# A nanobody against a tRNA-specific adenosine deaminase

The target was the tRNA-specific adenosine deaminase from Verrucomicrobiota.

Target sequence: MEAGAEDIRWMEAALEQARSAAEKGEVPVGALVVCGSRIVGQGGNSMELFRDALAHAEMQALREAQARIGDWRLEGCTLYVTKEPCPMCAGAALQTRISRIVYGLADPRFGAVESRWRLCEGTNRRVDVSGGLLAGESLALLQRFFTAVRRRKKSVASARAARYLGSRFYGG

Starting nanobody, numbered sequentially along the chain: QVQLQESGGGLVQAGGSLRLSCAASGNTLYAFDMGWYRQAPGKEREFVAAITFLGRTRYADSVKGRFTISRDNAKNTVYLQMNSLKPEDTAVYYCASLSGSYWGQGTQVTVSS

Predicted starting complex, target first:
Amino acid sequence: MEAGAEDIRWMEAALEQARSAAEKGEVPVGALVVCGSRIVGQGGNSMELFRDALAHAEMQALREAQARIGDWRLEGCTLYVTKEPCPMCAGAALQTRISRIVYGLADPRFGAVESRWRLCEGTNRRVDVSGGLLAGESLALLQRFFTAVRRRKKSVASARAARYLGSRFYGG
Amino acid sequence: QVQLQESGGGLVQAGGSLRLSCAASGNTLYAFDMGWYRQAPGKEREFVAAITFLGRTRYADSVKGRFTISRDNAKNTVYLQMNSLKPEDTAVYYCASLSGSYWGQGTQVTVSS
Repeated sequence: MEAGAEDIRWMEAALEQARSAAEKGEVPVGALVVCGSRIVGQGGNSMELFRDALAHAEMQALREAQARIGDWRLEGCTLYVTKEPCPMCAGAALQTRISRIVYGLADPRFGAVESRWRLCEGTNRRVDVSGGLLAGESLALLQRFFTAVRRRKKSVASARAARYLGSRFYGG
Repeated sequence: QVQLQESGGGLVQAGGSLRLSCAASGNTLYAFDMGWYRQAPGKEREFVAAITFLGRTRYADSVKGRFTISRDNAKNTVYLQMNSLKPEDTAVYYCASLSGSYWGQGTQVTVSS
């Protein structure tokens, strides 16, 4: 499946979620679920806010979509995410029966749909996967975020606060 | 469509308490991480508190120990209990989904000295 002009628009909206996450001190990953040309769910990373390793952008977007539709089955919906989903989120997409995943930046360390693993292949349900969409914009956000985190960590280390914001990310 | 409506704002003397409510239309709130934000005159909107769909809570440093966010999914409502109010807490308070998908219209809280 090729990315079209609508996919670019939706990925731009996912990038807005990523920017919002960065402003809150989160790794800048954003996600949308789109069904019938409508956004039915969206989210950004909230791992630091909630001290919750499971609080990924994709998880919030999928949860909102299910509630909005009134069904756990998201057949016919597309998940847009600014960085390649990890195994948890790829599994959640499979479990909710998402028909299509469009991701931005590939993740060689934790990417679960094409890079490190191909979890959506070999299943009874077909899931269309496309990557690389607006990957440069996603990369730029991540680079800016981690540069700022390193500078904040240096400042905190000089004052010797034990509080370390994770520069080690779970899929970056 | 999910609509959020805040209530419970008003005028209160410093040291007093208020309880804000945020009622959601539809039966969708159970799946949402929710938050309270506030905007004082001449300032940018700022984060106050958040609660996950499972009930975990977080607070801005300026309100920790004084404010408590809670949810009642059976009533499709989120609450902000505000104790030991200060003039600096004066603002319009907004309920929102953390994702930014839905925002209330705001309720005014005014704390007089």

All structures and binding changes described here were predicted by a computational model, not observed in an experiment.

## The loops facing target Glu64 and Phe50

The first candidate carried Phe32Arg, in CDR1 of the nanobody, where the phenylalanine had rested against target Glu64. By the model, it was less likely to bind than the starting design, which remained the reference. An arginine beside a glutamate might suggest a salt bridge, but no reliable bound structure emerged. Possibly the site needed nonpolar packing more than an opposite charge.

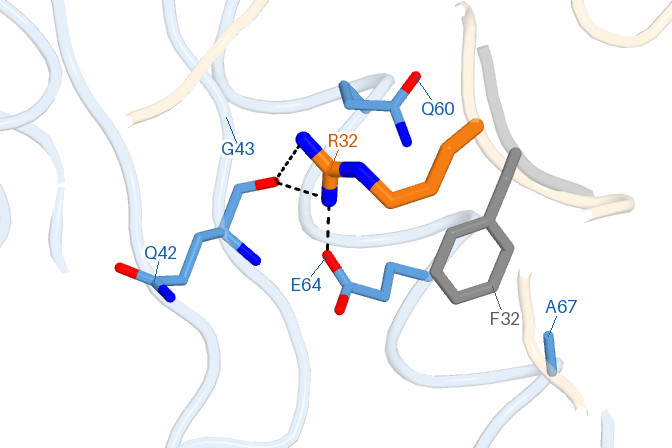
Phe32Arg near target Gln60, Glu64 and Ala67, with the old side chain in gray, the new one in orange and target residues in blue. Only one of the repeated predictions is pictured each time, with dashes for its possible hydrogen bonds; some don't hold up in repeat predictions, and the text doesn't count them.

In CDR3, Ser97Thr and Leu98His were made together. Ser97 had only grazed target Glu64, while Leu98 lay against target Phe50. Predicted binding was essentially unchanged, and neither edit was kept. Thr97 stayed as peripheral as the serine, and His98 preserved the Phe50 contact while adding a hydrogen bond to target Ser46. That bond may have done little more than repay the cost of taking a polar ring out of water.

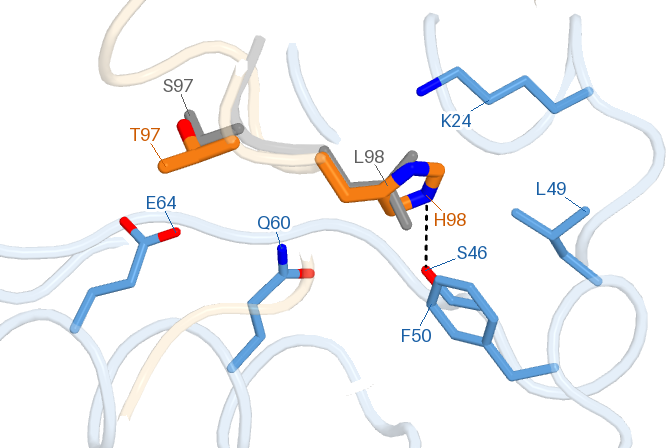
Ser97Thr and Leu98His, with target Ser46, Phe50 and Glu64 among the surrounding residues.

Ala31Ile enlarged a CDR1 side chain that had been in faint contact with target Gln60, Arg63 and Ala67. The edit was computed to be unfavorable and was dropped. The model could not place this nanobody with confidence, perhaps because a branched side chain had too little room so close to the target helix.

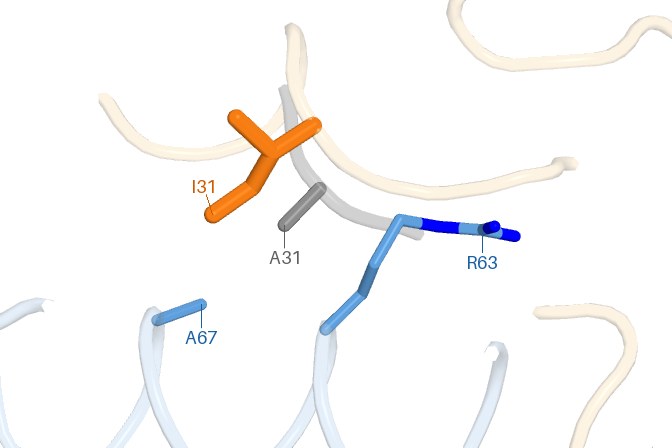
Ala31Ile beside target Arg63 and Ala67.

The next candidate, Ala50Tyr, altered a CDR2 residue whose methyl group sat against the target's own Phe50. This was a predicted loss, so the alanine stayed. With no dependable complex to inspect, my inference was that the tyrosine crowded the target ring instead of stacking with it.

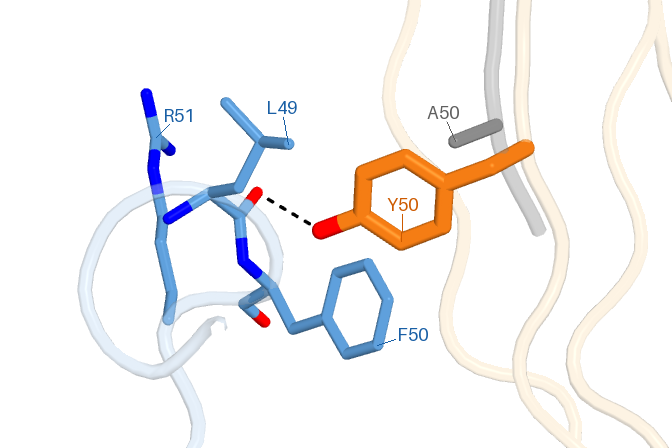
Ala50Tyr on the binder, next to target Leu49, Phe50 and Arg51.

## CDR3 at target Gln17 and Gln42

Phe53Met was paired with Ser99Ala. In CDR2, Phe53 had leaned on target Arg63. In CDR3, Ser99 had hydrogen-bonded through its backbone to target Gln17 and Gln42, packed against Gln42, and made a further hydrogen bond to target Glu64. The pair was expected to hurt and was set aside. No convincing binding mode remained. Losing either the aromatic ring or the serine hydroxyl could have been responsible, and this candidate did not separate them.

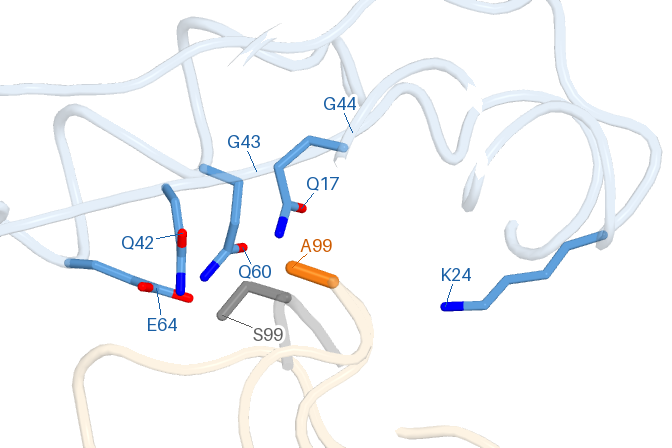
Ser99Ala, one edit of the pair, near target Gln17, Gln42 and Glu64.

Another pairing, Phe32Met with Ser99Gln, changed two residues that met target Glu64, the first by packing and the second by a hydrogen bond. The model rated this candidate less likely to bind, and the reference stood. Its position on the target was uncertain. Glutamine can still form hydrogen bonds, but its length may have been awkward where the backbone approached the target so closely; the flexible methionine could also have contributed.

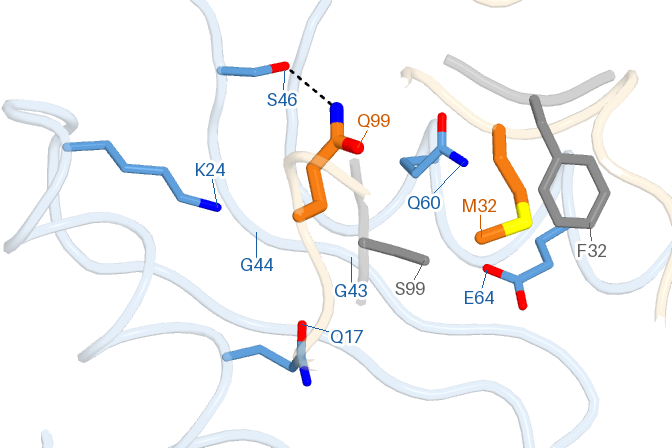
Phe32Met and Ser99Gln, with target Gln17, Lys24, Gln60 and Glu64.

Ser99Phe then changed the serine alone, amid its bonds to target Gln17, Gln42 and Glu64. The result was a predicted loss, and the edit was discarded. There was no trustworthy structure, but a large ring with no hydroxyl seemed a poor match for a close, polar site. All three replacements of Ser99 were consistent with a need for a small hydrogen-bonding residue, although only this one tested the position by itself.

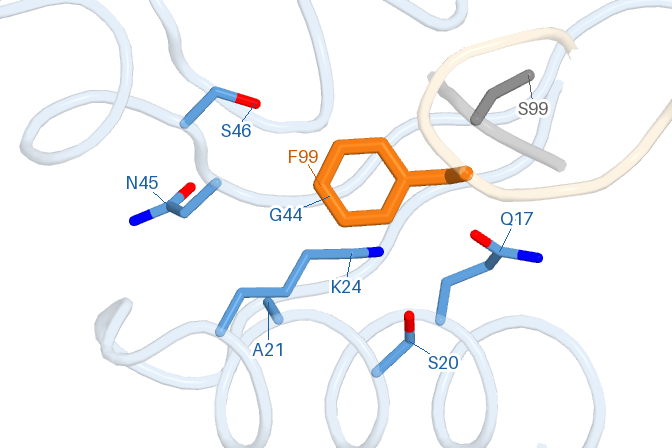
Ser99Phe among target Gln17, Ser20, Ala21 and Lys24.

## CDR2 along target Leu49 to Asp52

Arg58Gln replaced a CDR2 arginine that had hydrogen-bonded to the backbone of target Leu49, packed against Leu49 and Phe50, and held its positive charge near target Arg51. The edit was computed to be about neutral and was not carried forward. Gln58 retained the hydrogen bond and both packing contacts without the charge. Apparently those contacts did not require arginine, and relieving the repulsion was not enough to help.

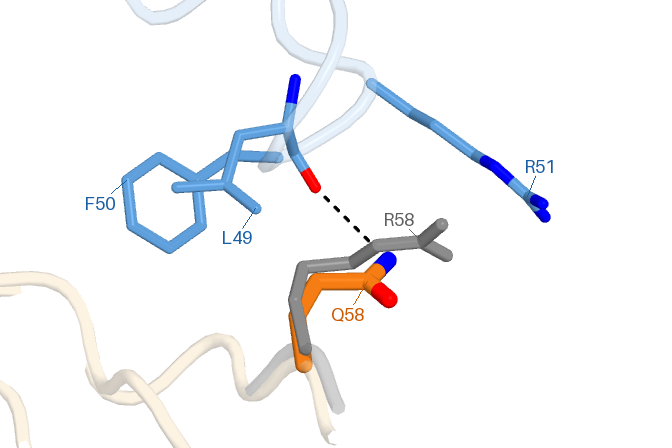
Arg58Gln alongside target Leu49, Phe50 and Arg51.

Phe53Asp and Arg58Leu came next, replacing the ring that lay on target Arg63 and the side chain bonded to the target's Leu49 backbone. Together they were expected to hurt, and both were left behind. The model found no well-defined complex. A leucine side chain could not supply that hydrogen bond, and aspartate offered Arg63 a complementary charge but little packing surface, so either edit might have mattered.

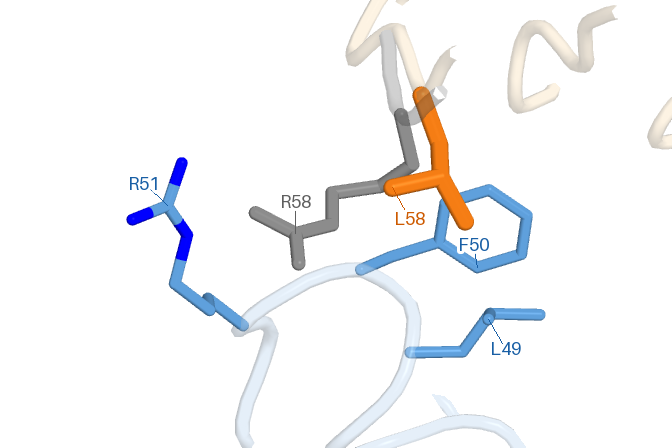
Arg58Leu, one of the two edits, with target Leu49, Phe50 and Arg51.

Arg56Phe in CDR2 and Ser97Tyr in CDR3 put aromatic rings at two marginal positions. Arg56 had brushed target Phe50, Arg51 and Asp52, and Ser97 had just reached target Glu64. The combination was computed to be unfavorable and was not retained. It yielded no reliable contacts, and the light original ones did not explain the loss, though added bulk was a possible cause.

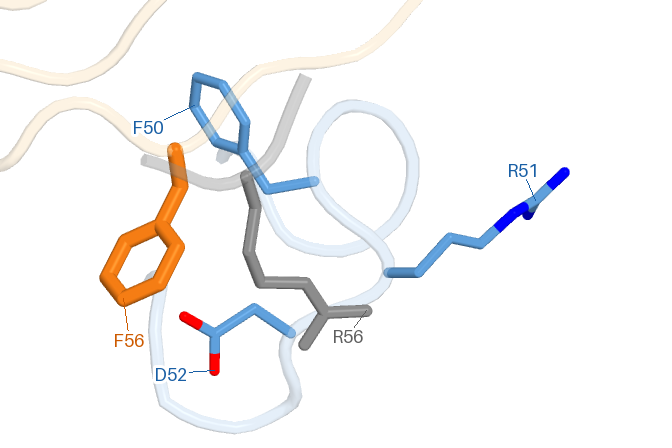
The Arg56Phe edit of this pair, near target Phe50, Arg51 and Asp52.

## The target helix from Gln60 to Ala67

Tyr30Ala and Phe32Ser trimmed two CDR1 rings, which had covered target Ala67 and Glu64, respectively. By the model, this candidate was less likely to bind, leaving the reference as it was. The nanobody no longer had a clear placement. Removing so much side chain plausibly left too little surface against the helix, although the share of each edit was unknown.

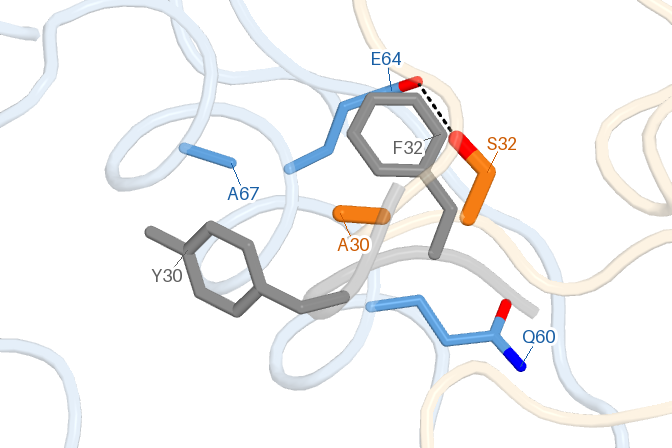
Tyr30Ala and Phe32Ser facing target Gln60, Glu64 and Ala67.

Phe32Leu and Phe53Tyr changed the binder residues lying against target Glu64 and Arg63, respectively. This was a predicted gain, and the candidate became the reference, carrying both edits forward. Leu32 and Tyr53 each kept the old partner, and binder Tyr102 in CDR3 now packed against Glu64 too. A smaller but still nonpolar residue at 32 may have let the loops settle, while tyrosine preserved a flat ring against the arginine. Neither edit could be credited alone.

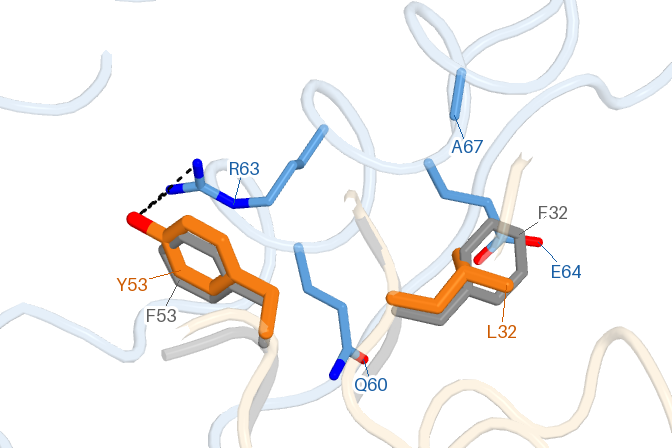
Phe32Leu and Phe53Tyr along target Gln60, Arg63, Glu64 and Ala67.

## CDR2 around target Phe50

On that reference, Thr52Asn exchanged a CDR2 threonine that had been in contact with target Phe50. The edit was expected to help greatly and joined the reference. Asn52 packed against the same ring, so the contacts did not account for the size of the gain. Its flat amide may have fitted the ring better than the branched threonine, or supported a more suitable loop shape.

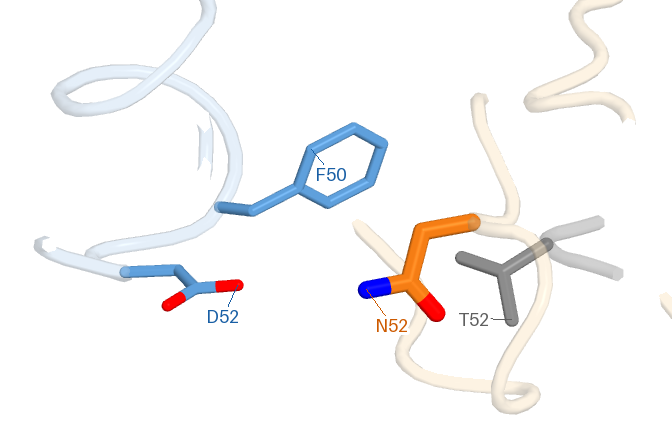
Thr52Asn on the binder, beside target Phe50 and Asp52.

Asn52Leu then swapped that asparagine, still against target Phe50, for a nonpolar residue of similar size. The predicted loss was large, and Asn52 stayed. The model could no longer settle on a bound arrangement. Since both threonine and asparagine had supported a complex, polarity or precise shape probably mattered more here than hydrophobicity, even beside an aromatic ring.

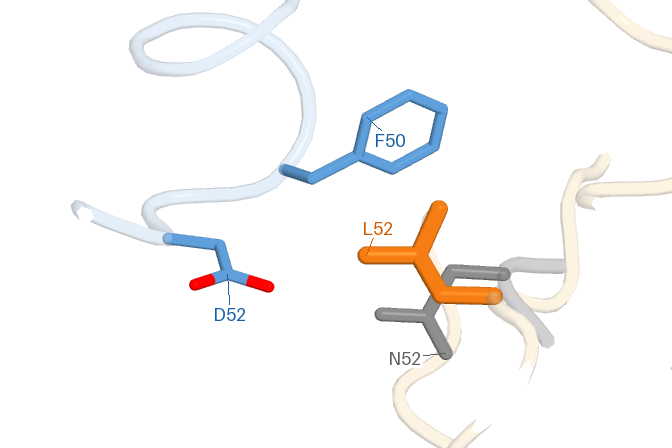
Asn52Leu on the binder, with target Phe50 and Asp52.

Thr57Asn altered a CDR2 residue that had no persistent contact with the target. It made no appreciable difference to predicted binding, and the reference kept its threonine. Asn57 likewise found no lasting partner, which probably explained why the exchange mattered so little.

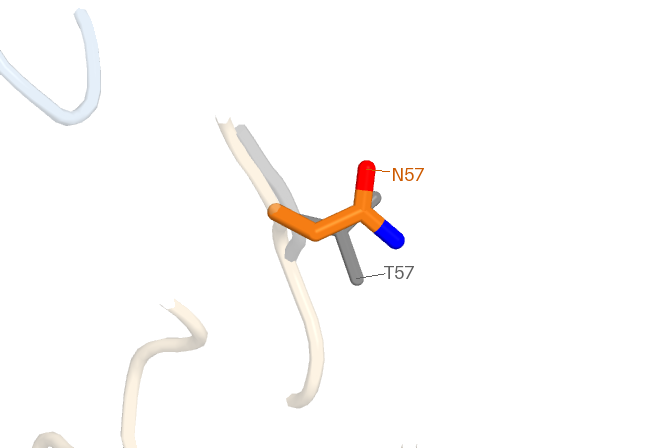
Thr57Asn, with no target residue near enough to be drawn.

Arg58Asn shortened the neighboring arginine, which in this reference bonded to the backbone of target Leu49 and packed against Leu49, Phe50 and the like-charged Arg51. The edit was computed to be favorable and was adopted. Asn58 kept the backbone bond and the Leu49 packing but gave up the other two contacts. Elsewhere, binder Leu98 gained contact with target Leu49, while binder Ala31 lost its packing against target Arg63. Charge removal alone was an unlikely explanation, because glutamine had been neutral in effect. The shorter amide may have allowed a closer fit at Leu49, though glutamine had been tested on an earlier reference.

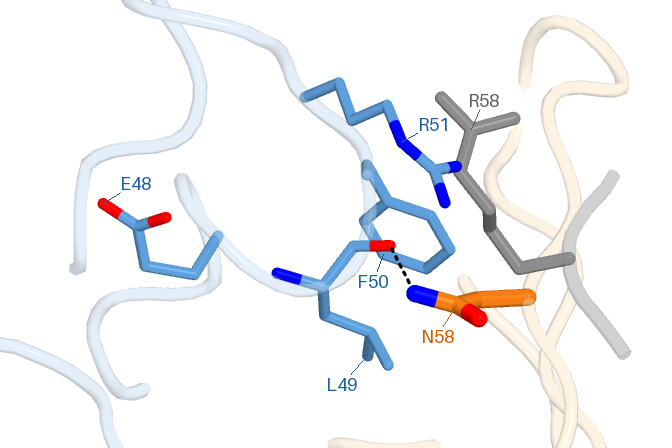
Arg58Asn next to target Glu48, Leu49, Phe50 and Arg51.

## The interface as a whole

The best design combined Phe32Leu, Thr52Asn, Phe53Tyr and Arg58Asn. By the model, it was far more likely to bind than the starting nanobody, and its interface was predicted with confidence.

Final sequence: QVQLQESGGGLVQAGGSLRLSCAASGNTLYALDMGWYRQAPGKEREFVAAINYLGRTNYADSVKGRFTISRDNAKNTVYLQMNSLKPEDTAVYYCASLSGSYWGQGTQVTVSS

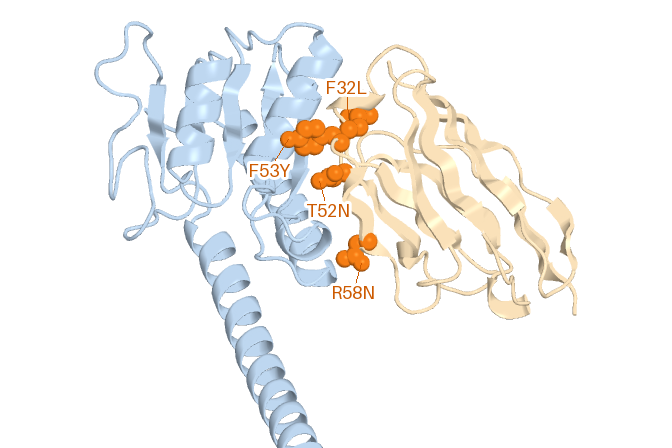
The whole final complex, with the target in pale blue, the binder in pale orange and the side chains that differ from the start as orange spheres.

Around target Leu49 and Phe50, the predictions favored compact binder side chains. Ala50 and Leu98 packed against both residues, Asn52 met the ring, and Arg56 and Asn58 hydrogen-bonded to the target backbone along this stretch. The two asparagines had the clearest support, since each was introduced alone, and position 52 gave the larger predicted gain.

Along the target helix, the favored combination was a medium-sized nonpolar residue at binder position 32 against Glu64 and an aromatic ring at 53 against Arg63. Binder Thr28 and Tyr102 added packing, and Asp33 formed a salt bridge with target Arg63 and a hydrogen bond to Gln60, although these three were never edited. In CDR3, the predictions favored keeping the small, polar Ser99, which together with Ser101 made the hydrogen-bond network to target Gln17, Gln42 and Glu64.

The predictions argued against bulky replacements at binder positions 31, 50 and 99, arginine at 32, and especially leucine at 52. Adding an opposite charge or more hydrophobic surface was no dependable route to a gain. The model preferred modest changes of shape that preserved the packing against the helix and set short polar side chains beside target Leu49 and Phe50.